Varying an antibody Fv against a PadR family regulator

The antibody Fv in this exercise covers a surface made of a helix and neighboring strands, where hydrophobic side chains lie among polar and charged ones. That surface belongs to a Robinsoniella protein, the transcription regulator PadR N-terminal domain-containing protein. All structures and binding effects described here are computed, and none has been measured.

Target sequence: MNDVLENKLKRVILDIKVLHILMERPYYEDELLQEVKNDSRIFASLKEGMFYARLCGLHDQEYIFCQLEFNKSKSRLLKMYSITETGKLQLNKCKKMWEFVTEEMSVILDREA

Starting Fv: VH: QVQLQESGPGLVKPSETLSLTCTVSGFVYEKDLWHWVRQAPGKGLEWLGVINNDGSAAYNTPFTSRLTISVDTSKNQFSLKLSSVTAADTAVYYCARQQQTYFDHWGQGTLVTVSS VL: EIVLTQSPDFQSVTPKEKVTITCRASQSVWFFLHWYQQKPDQSPKLLIKHAKTLESGIPSRFSGSGSGTDFTLTINSLEAEDAATYYCQQFHDLPFTFGQGTKLEIK

The predicted pose of the binder on its target:
């Protein structure tokens, strides 16, 4: 059973991780999904539905864009994702917010001990 | 700026092969994708197939046995051949460029009539 | 194959009225849904890309909304030049498909 709070946290973390991965280079959809899951206890069992929902959300916010490329060996079009300039700015904001939240949560949890 | 122009015979007899060429002018990229779309008189748009600059193609399912799309990069052209035509293949034929995930440029279209 | 169903097939409208056209996909196409305008004897013209983004040079009276399976094209304050046939189109999966079209005429 997945907790509602756990899913909300996973969505936020997934958005940040996707933007972070795409800072290095563009990724094909399957390649991006695999990179999100690599060495991740949080996303090892990530469902494709949540992954695609977050990609749609990031695209709606114009933080990423998609290009179609033709894969000769599979005779199919592949979806390649890239981060936008607005996406880079958003990632920077998220990193700062995460540092702040991490420090505040350490104080909160330590005082309760 | 890219421009596309269809050319070919406007009249084809039943059972023969419909052959069209799209000539591309302007700047093109290696990964550009080129499509054929058709529209029967008074009807909607129907996607036929796509080709990239290395000659790899994909076709709409009803056309896989009759349709060949090819490219000649030295002439900046891609072509359509549709064999064994019938009156149902009478349509305006468009070539189109795919940008990202949509068609951003279309040729003017050329009417091909299949009639004896 | 993803089937796109537009509504209505035809509409006769008065200038300056608001017009709404819908497109329903048989399965989710995420944001890979686009709208084209086609005037008589002309090639289709990209109007809205990715469900919501207005193409450069298109008047602001046009807007798009929706995601997944249910999409809407809206024309606020219709002008005479908007008399045309409108098509939705998906690029989510092969084969790529169009809706059957919605023809708008001016009263």
């Amino acid at each position: 059973m997945n907790d509602v709070l756990e899913n909300k946290l996973k969505r936020v973390i997934l958005d940040i991780k996707v933007l972070h991965i795409l800072m290095e280079r563009p990724y094909y959809e399957d390649e991006l999904l695999q990179e999100v899951k690599n060495d991740s206890r949080i996303f090892a069992s990530l469902k494709e539905g949540m992954f695609y929902a977050r990609l749609c959300g990031l695209h709606d916010q114009e933080y990423i864009f998609c290009q179609l490329e033709f894969n000769k060996s599979k005779s199919r079009l592949l979806k390649m994702y890239s981060i936008t300039e607005t996406g880079k700015l958003q990632l920077n904001k998220c990193k700062k917010m995460w540092e702040f939240v991490t420090e505040e949560m350490s104080v909160i949890l330590d005082r309760e001990a | 700026q890219v421009q596309l122009q269809e050319s070919g015979p406007g009249l084809v007899k039943p059972s023969e092969t419909l052959s069209l060429t799209c000539t591309v002018s302007g700047f093109v990229y290696e990964k550009d994708l080129w499509h054929w779309v058709r529209q029967a008189p008074g009807k909607g748009l129907e996607w036929l197939g796509v080709i990239n600059n290395d000659g790899s193609a994909a076709y709409n399912t009803p056309f896989t046995s009759r349709l060949t799309i090819s490219v000649d990069t030295s002439k900046n052209q891609f072509s359509l051949k549709l064999s064994s035509v019938t009156a149902a293949d009478t349509a305006v034929y468009y070539c189109a460029r795919q940008q990202q995930t949509y068609f951003d440029h279309w040729g003017q279209g050329t009417l091909v009539t299949v009639s004896s | 194959e993803i089937v796109l169903t537009q509504s209505p097939d035809f509409q006769s409208v008065t200038p300056k009225e608001k017009v709404t056209i819908t497109c329903r996909a048989s399965q989710s196409v995420w944001f890979f849904l686009h709208w084209y305008q086609q005037k008589p004897d002309q090639s289709p013209k990209l109007l809205i890309k990715h469900a919501k983004t207005l193409e450069s040079g298109i008047p602001s009276r046009f807007s798009g909304s929706g995601s997944g399976t249910d999409f809407t094209l809206t024309i606020n304050s219709l002008e005479a030049e908007d008399a045309a046939t409108y098509y939705c189109q998906q690029f989510h999966d092969l084969p790529f498909t169009f809706g059957q079209g919605t023809k708008l005429e001016i009263k």

Antibody residues carry the label HC (heavy chain) or LC (light chain), and unlabeled residues belong to the target. Numbering runs sequentially along each chain rather than following an antibody scheme. Each step is compared with the parent sequence, meaning the best design so far.

Step 1 makes HC L33I in CDR-H1, where the leucine rests against L68 on a target strand. The predicted effect is neutral, and the parent sequence stays. Isoleucine only grazes L68 and E69, which suggests that a similar hydrophobic side chain can fit a little loosely here without penalty.

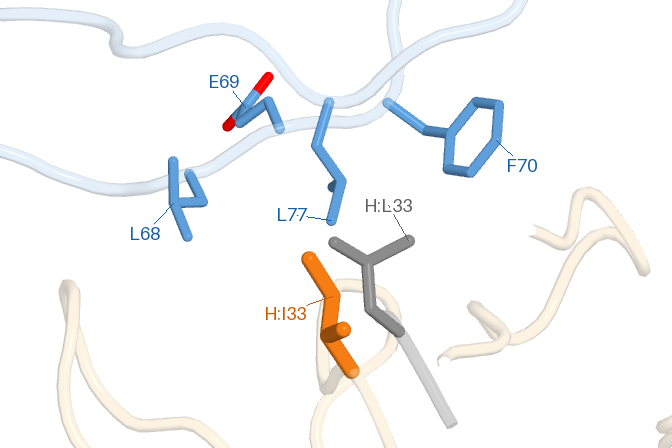
HC L33I is shown near L68 and E69, with the old side chain in gray, the new one in orange and target residues in blue. Here and below, any dashes link polar atoms that lie close in one sampled model; the discussion ignores those that don't recur across predictions.

Step 2 combines LC W30V and LC F31T in CDR-L1. Both original rings lie on the target helix, the tryptophan against Y52 and C56, the phenylalanine against C56 and H59. The pair underperforms in silico. Valine retains only C56 and threonine hardly reaches the helix, so lost aromatic coverage is the likely cost.

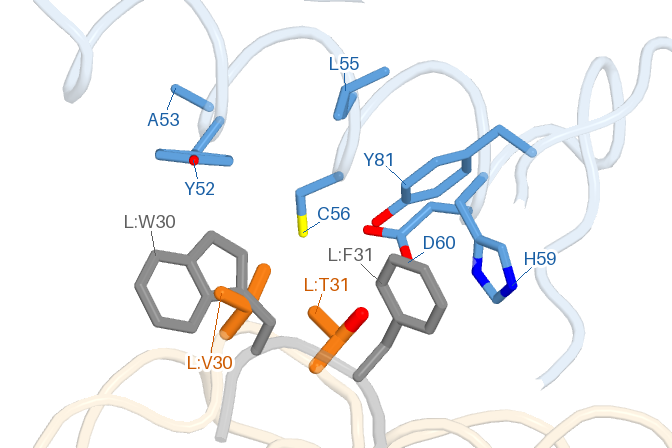
LC W30V and LC F31T face Y52, C56 and H59.

Step 3 pairs HC L33E, at the leucine touching L68, with LC F32V, at a CDR-L1 ring touching C66 and K79. This variant ranks far worse. It yields no reliable binding geometry, so contacts cannot explain the result. A charge beside hydrophobic L68 or a gap left by the ring could each be responsible.

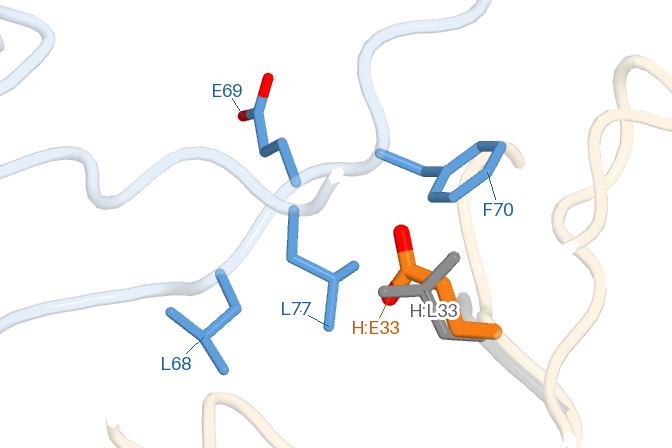
HC L33E, overlaid on the parent sequence's pose, appears beside L68, F70 and L77.

In step 4, HC S56V replaces a CDR-H2 serine lying against F70 and K72, while LC F32M replaces the ring on C66 and K79. The ranking hardly moves, and neither is kept. Valine retains F70, and methionine reaches both of the ring's partners, probably because it is long and flexible enough to fill similar space.

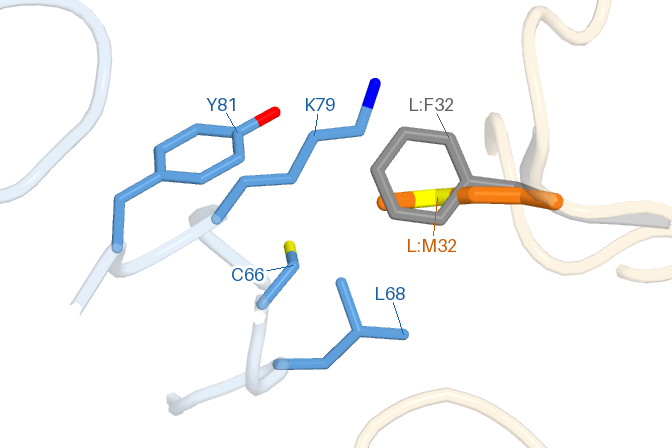
LC F32M is drawn with C66, L68, K79 and Y81.

Step 5 tests HC T101A in CDR-H3, where threonine contacts C66 and L68. The mutation is computed to be neutral and is set aside. Alanine merely brushes those residues, implying that the threonine's packing contributes little in this background.

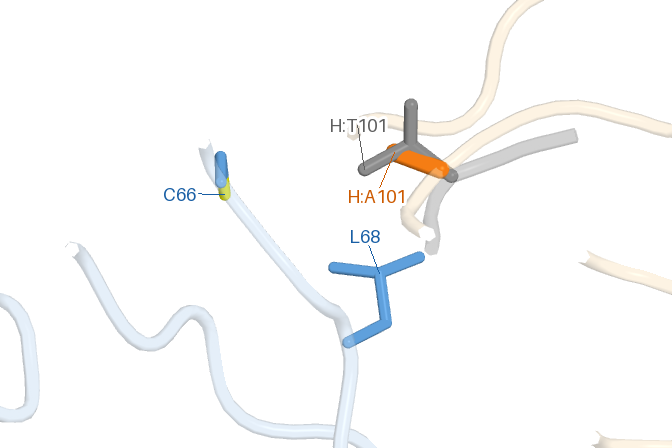
HC T101A sits next to C66 and L68.

Step 6 introduces HC A57T at a CDR-H2 alanine in marginal contact with F70. It outperforms in silico and enters the parent sequence. Threonine is just as marginal, so local contacts do not explain the gain. Elsewhere, HC Q100 gains a hydrogen bond to H59, LC W30 reaches E48, and L68 trades HC T101 and LC F91 for LC F96. The whole interface may be settling differently.

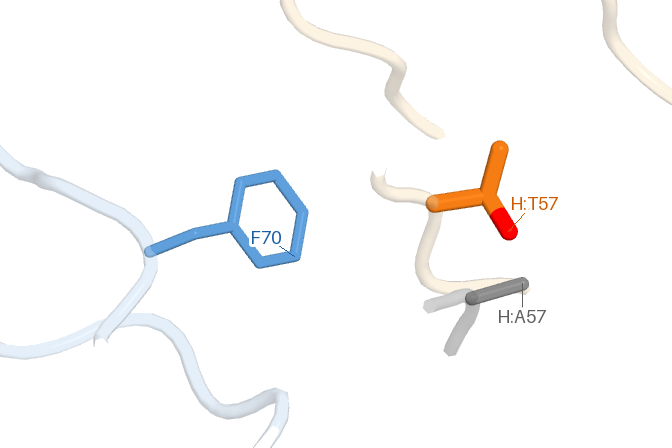
HC A57T is shown alongside F70.

Step 7 combines HC N52R, at a CDR-H2 asparagine resting on F70, with HC T101S, at the threonine that now only skims C66 and L68. The predicted effect is negative. Arginine largely loses F70, while serine contacts L68. Since alanine is tolerated at HC 101, the long, charged arginine is the likelier cause, though it is not tested alone.

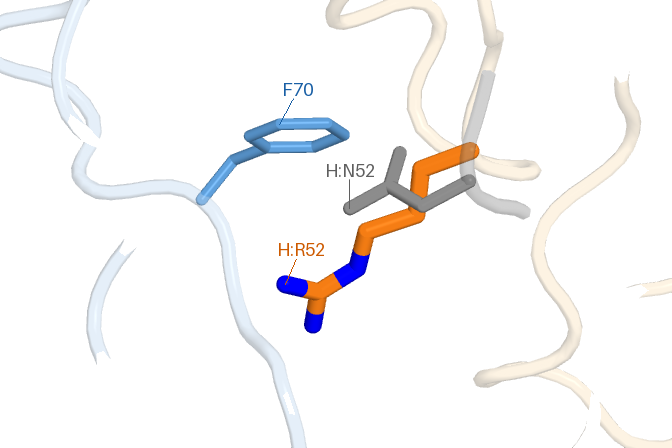
HC N52R appears with F70.

Step 8 makes HC Q98T in CDR-H3, where glutamine presses against L68. The variant ranks better and becomes the parent sequence. Threonine has no lasting target contact, but HC Q99 gains a backbone hydrogen bond to Q67, HC K31 also meets Q67, and HC T101 returns to L68. The shorter side chain may let its neighbors approach the strand more closely.

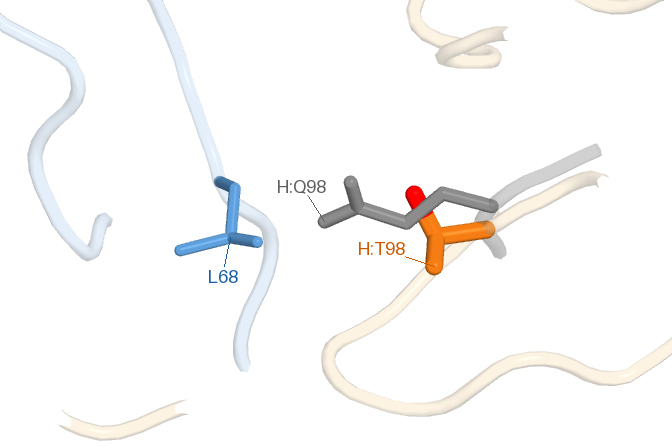
HC Q98T is drawn near L68.

Step 9 tries HC Q100E, at the CDR-H3 glutamine hydrogen bonded to H59. No clear change is predicted, so glutamine stays. Glutamate loses the bond and makes only glancing contacts, suggesting that this particular bond is worth little.

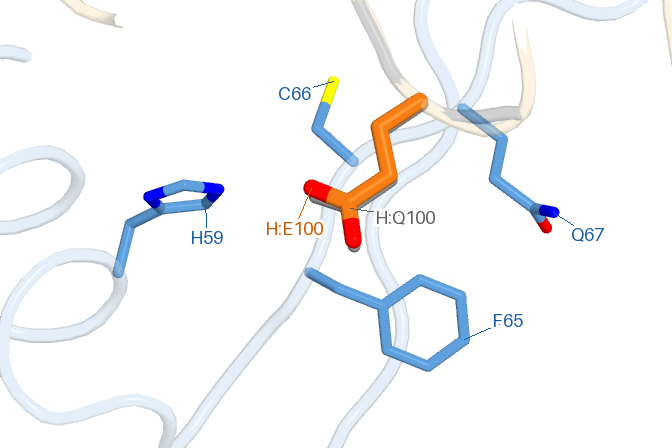
HC Q100E is shown among H59, F65, C66 and Q67.

Step 10, HC D54E, lengthens a CDR-H2 aspartate that forms a salt bridge with K74. It ranks level with the parent sequence and is not retained. The bridge disappears with no replacement. K74 sits in a loop, where exposure to water may make a charge pair of little value.

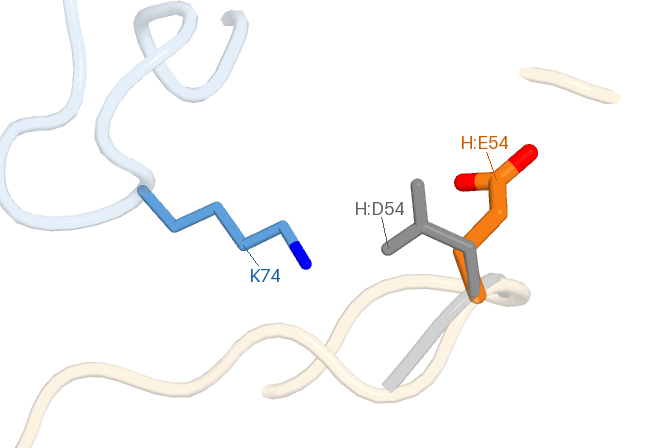
HC D54E appears with K74.

Step 11 joins HC Q99N in CDR-H3 with LC F31Y. The glutamine has a backbone hydrogen bond to Q67, and the phenylalanine now lies on L55 and C56. The pair is computed to be favorable, and both mutations carry forward. Asparagine hydrogen bonds to Q67. Tyrosine covers Y52, L55, C56 and H59 and forms hydrogen bonds with H59 and Y81. A ring tipped with a hydroxyl plausibly suits this partly polar patch, although the step cannot divide credit between the two mutations.

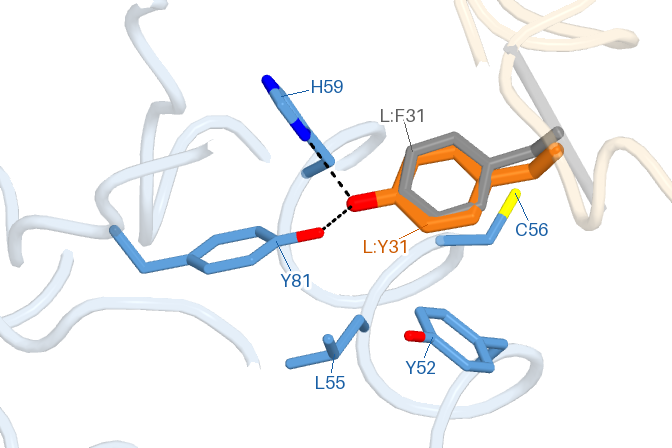
LC F31Y is drawn with Y52, L55, C56, H59 and Y81.

Step 12 makes HC S56R and the reversion HC N99Q. The serine now touches F70 and hydrogen bonds to K74, while the asparagine bonds to Q67. Performance in silico is about the same, leaving the parent sequence in place. Arginine keeps F70 and bonds to the backbone of N71 and K74, whereas glutamine only brushes C66 and Q67. This hints that LC Y31 supplies much of the previous gain, unless arginine is offsetting a loss.

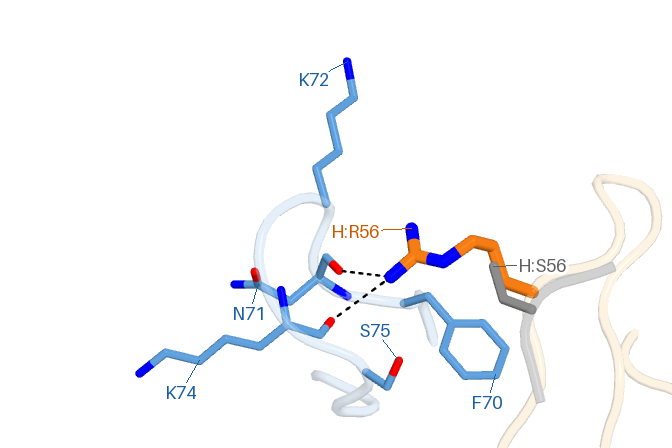
HC S56R is shown by F70, N71 and K74.

Step 13 turns to CDR-L3 with LC F96I, where phenylalanine leans on L77. The predicted effect is strongly negative. Isoleucine makes no stable target contact, and the hydrogen bonds from HC N99 to Q67 and from LC Y31 to Y81 both vanish. The ring probably helps seat both chains, a job that a smaller branched side chain seems unable to do despite being hydrophobic.

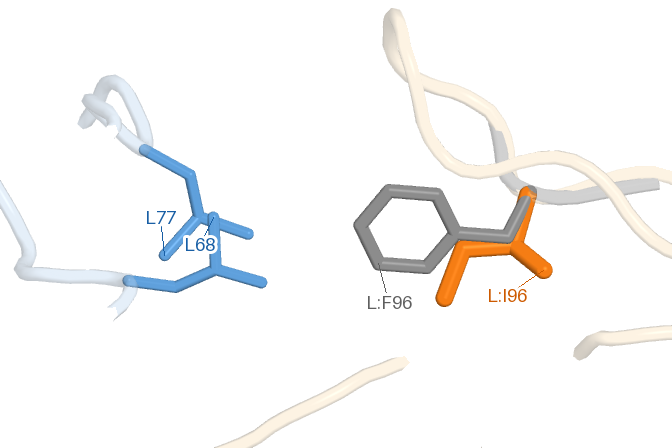
LC F96I appears beside L68 and L77.

Step 14 combines HC K31L and HC T101L. The CDR-H1 lysine lies along Q67 and E69, forming a salt bridge with the latter, and the threonine touches C66 and L68. The combination ranks worse. HC L31 preserves the packing but cannot pair with the charge, while HC L101 adds K79. The missing bridge is a plausible cause, as is crowding by the larger residue in CDR-H3.

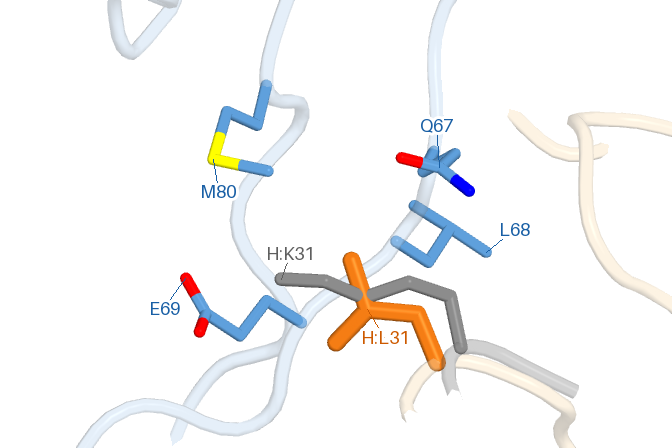
HC K31L is drawn with Q67, E69 and M80.

Step 15 pairs HC N53Y, at a CDR-H2 position with no persistent target contact, with LC Y31W, at the tyrosine bonded to H59 and Y81. Together they underperform in silico. HC Y53 still finds no partner. Tryptophan lies against Y52, L55, C56 and Y81 but makes neither hydrogen bond, and LC K52 loses C56 and D60. The hydroxyl likely matters more than added ring area, though an indirect HC effect remains possible.

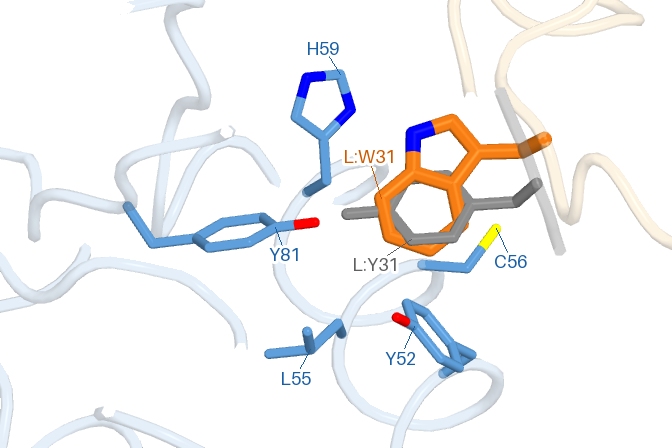
LC Y31W is shown with Y52, C56, H59 and Y81.

Step 16 tests HC S56F alone, at the serine that contacts F70 and bonds to K74. The computed result is essentially unchanged, and serine stays. Phenylalanine touches both residues without the hydrogen bond. With valine and arginine also appearing in neutral variants, this looks like a permissive position.

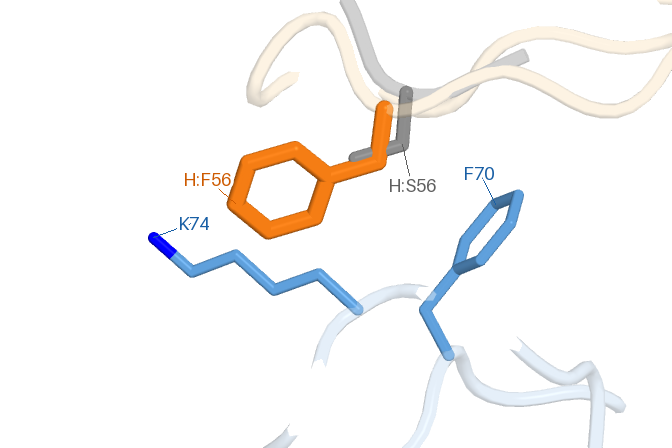
HC S56F sits near F70 and K74.

Step 17 makes HC T57Q and LC W30L. The threonine lightly touches F70 and K74, and the tryptophan spans E48, G49 and Y52. The pair is computed to be unfavorable. Glutamine has no consistent contact, leucine holds only Y52, and LC F91 loses a backbone hydrogen bond to K79. Reduced helix coverage would agree with step 2, but replacing the threonine adopted in step 6 may also cost something.

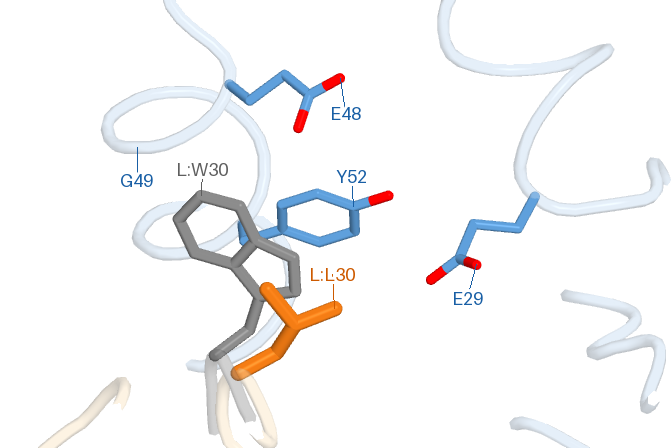
LC W30L appears with E29, E48, G49 and Y52.

Step 18 combines HC V50A, at a CDR-H2 valine grazing F70 and L77, with HC T101V, at the threonine on C66 and L68. The variant ranks worse than the parent sequence. Alanine grazes only F70, while the new valine adds Q67 and a backbone-to-backbone hydrogen bond with C66. These contacts do not readily explain the decline, although HC V50 might support the side chains around it.

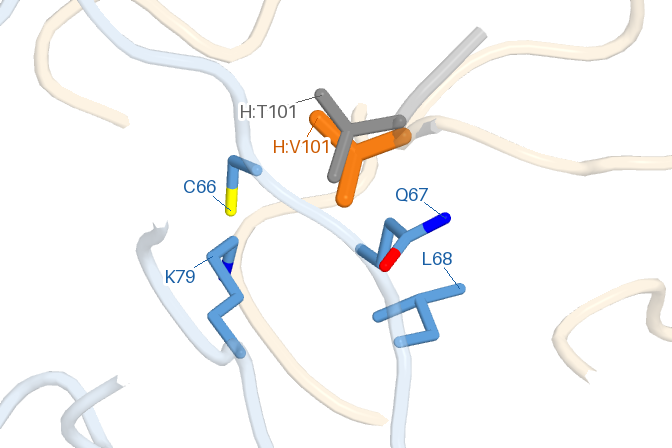
HC T101V is drawn with C66, Q67, L68 and K79.

The best design overall is the one from step 11, carrying HC A57T, HC Q98T, HC Q99N and LC F31Y. It ranks far better than the starting Fv, and its interface is predicted with confidence.

Final Fv: VH: QVQLQESGPGLVKPSETLSLTCTVSGFVYEKDLWHWVRQAPGKGLEWLGVINNDGSTAYNTPFTSRLTISVDTSKNQFSLKLSSVTAADTAVYYCARTNQTYFDHWGQGTLVTVSS VL: EIVLTQSPDFQSVTPKEKVTITCRASQSVWYFLHWYQQKPDQSPKLLIKHAKTLESGIPSRFSGSGSGTDFTLTINSLEAEDAATYYCQQFHDLPFTFGQGTKLEIK

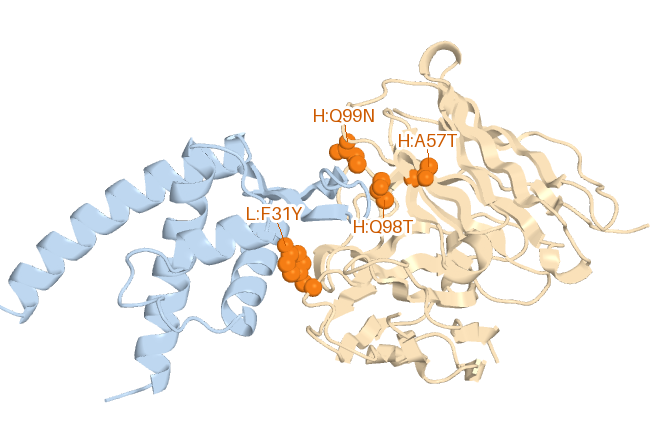
The whole final complex has the target in pale blue, the Fv in pale orange and the side chains that differ from the start as orange spheres.

On the target helix, the predictions favor aromatic side chains: a broad tryptophan at LC 30 over E48, G49 and Y52, and a tyrosine at LC 31 that both packs and hydrogen bonds to H59 and Y81. On the strands, the clearest preference is for phenylalanine at LC 96 against L77. Evidence largely from paired mutations also supports a hydrophobic residue at HC 33 near L68, phenylalanine or methionine at LC 32 near K79, and lysine at HC 31 opposite E69. Threonines at HC 57 and HC 98 are favored despite little direct contact, while HC 56 accepts varied side chains, and HC 54 and HC 100 tolerate glutamate.

The predictions argue against trading the LC rings for small or branched side chains. Less certainly, they disfavor a negative charge at HC 33, arginine at HC 52, tryptophan at LC 31 and alanine at HC 50. They also give no reason to make HC 101 more hydrophobic, since both variants that gain contacts there with leucine or valine rank worse.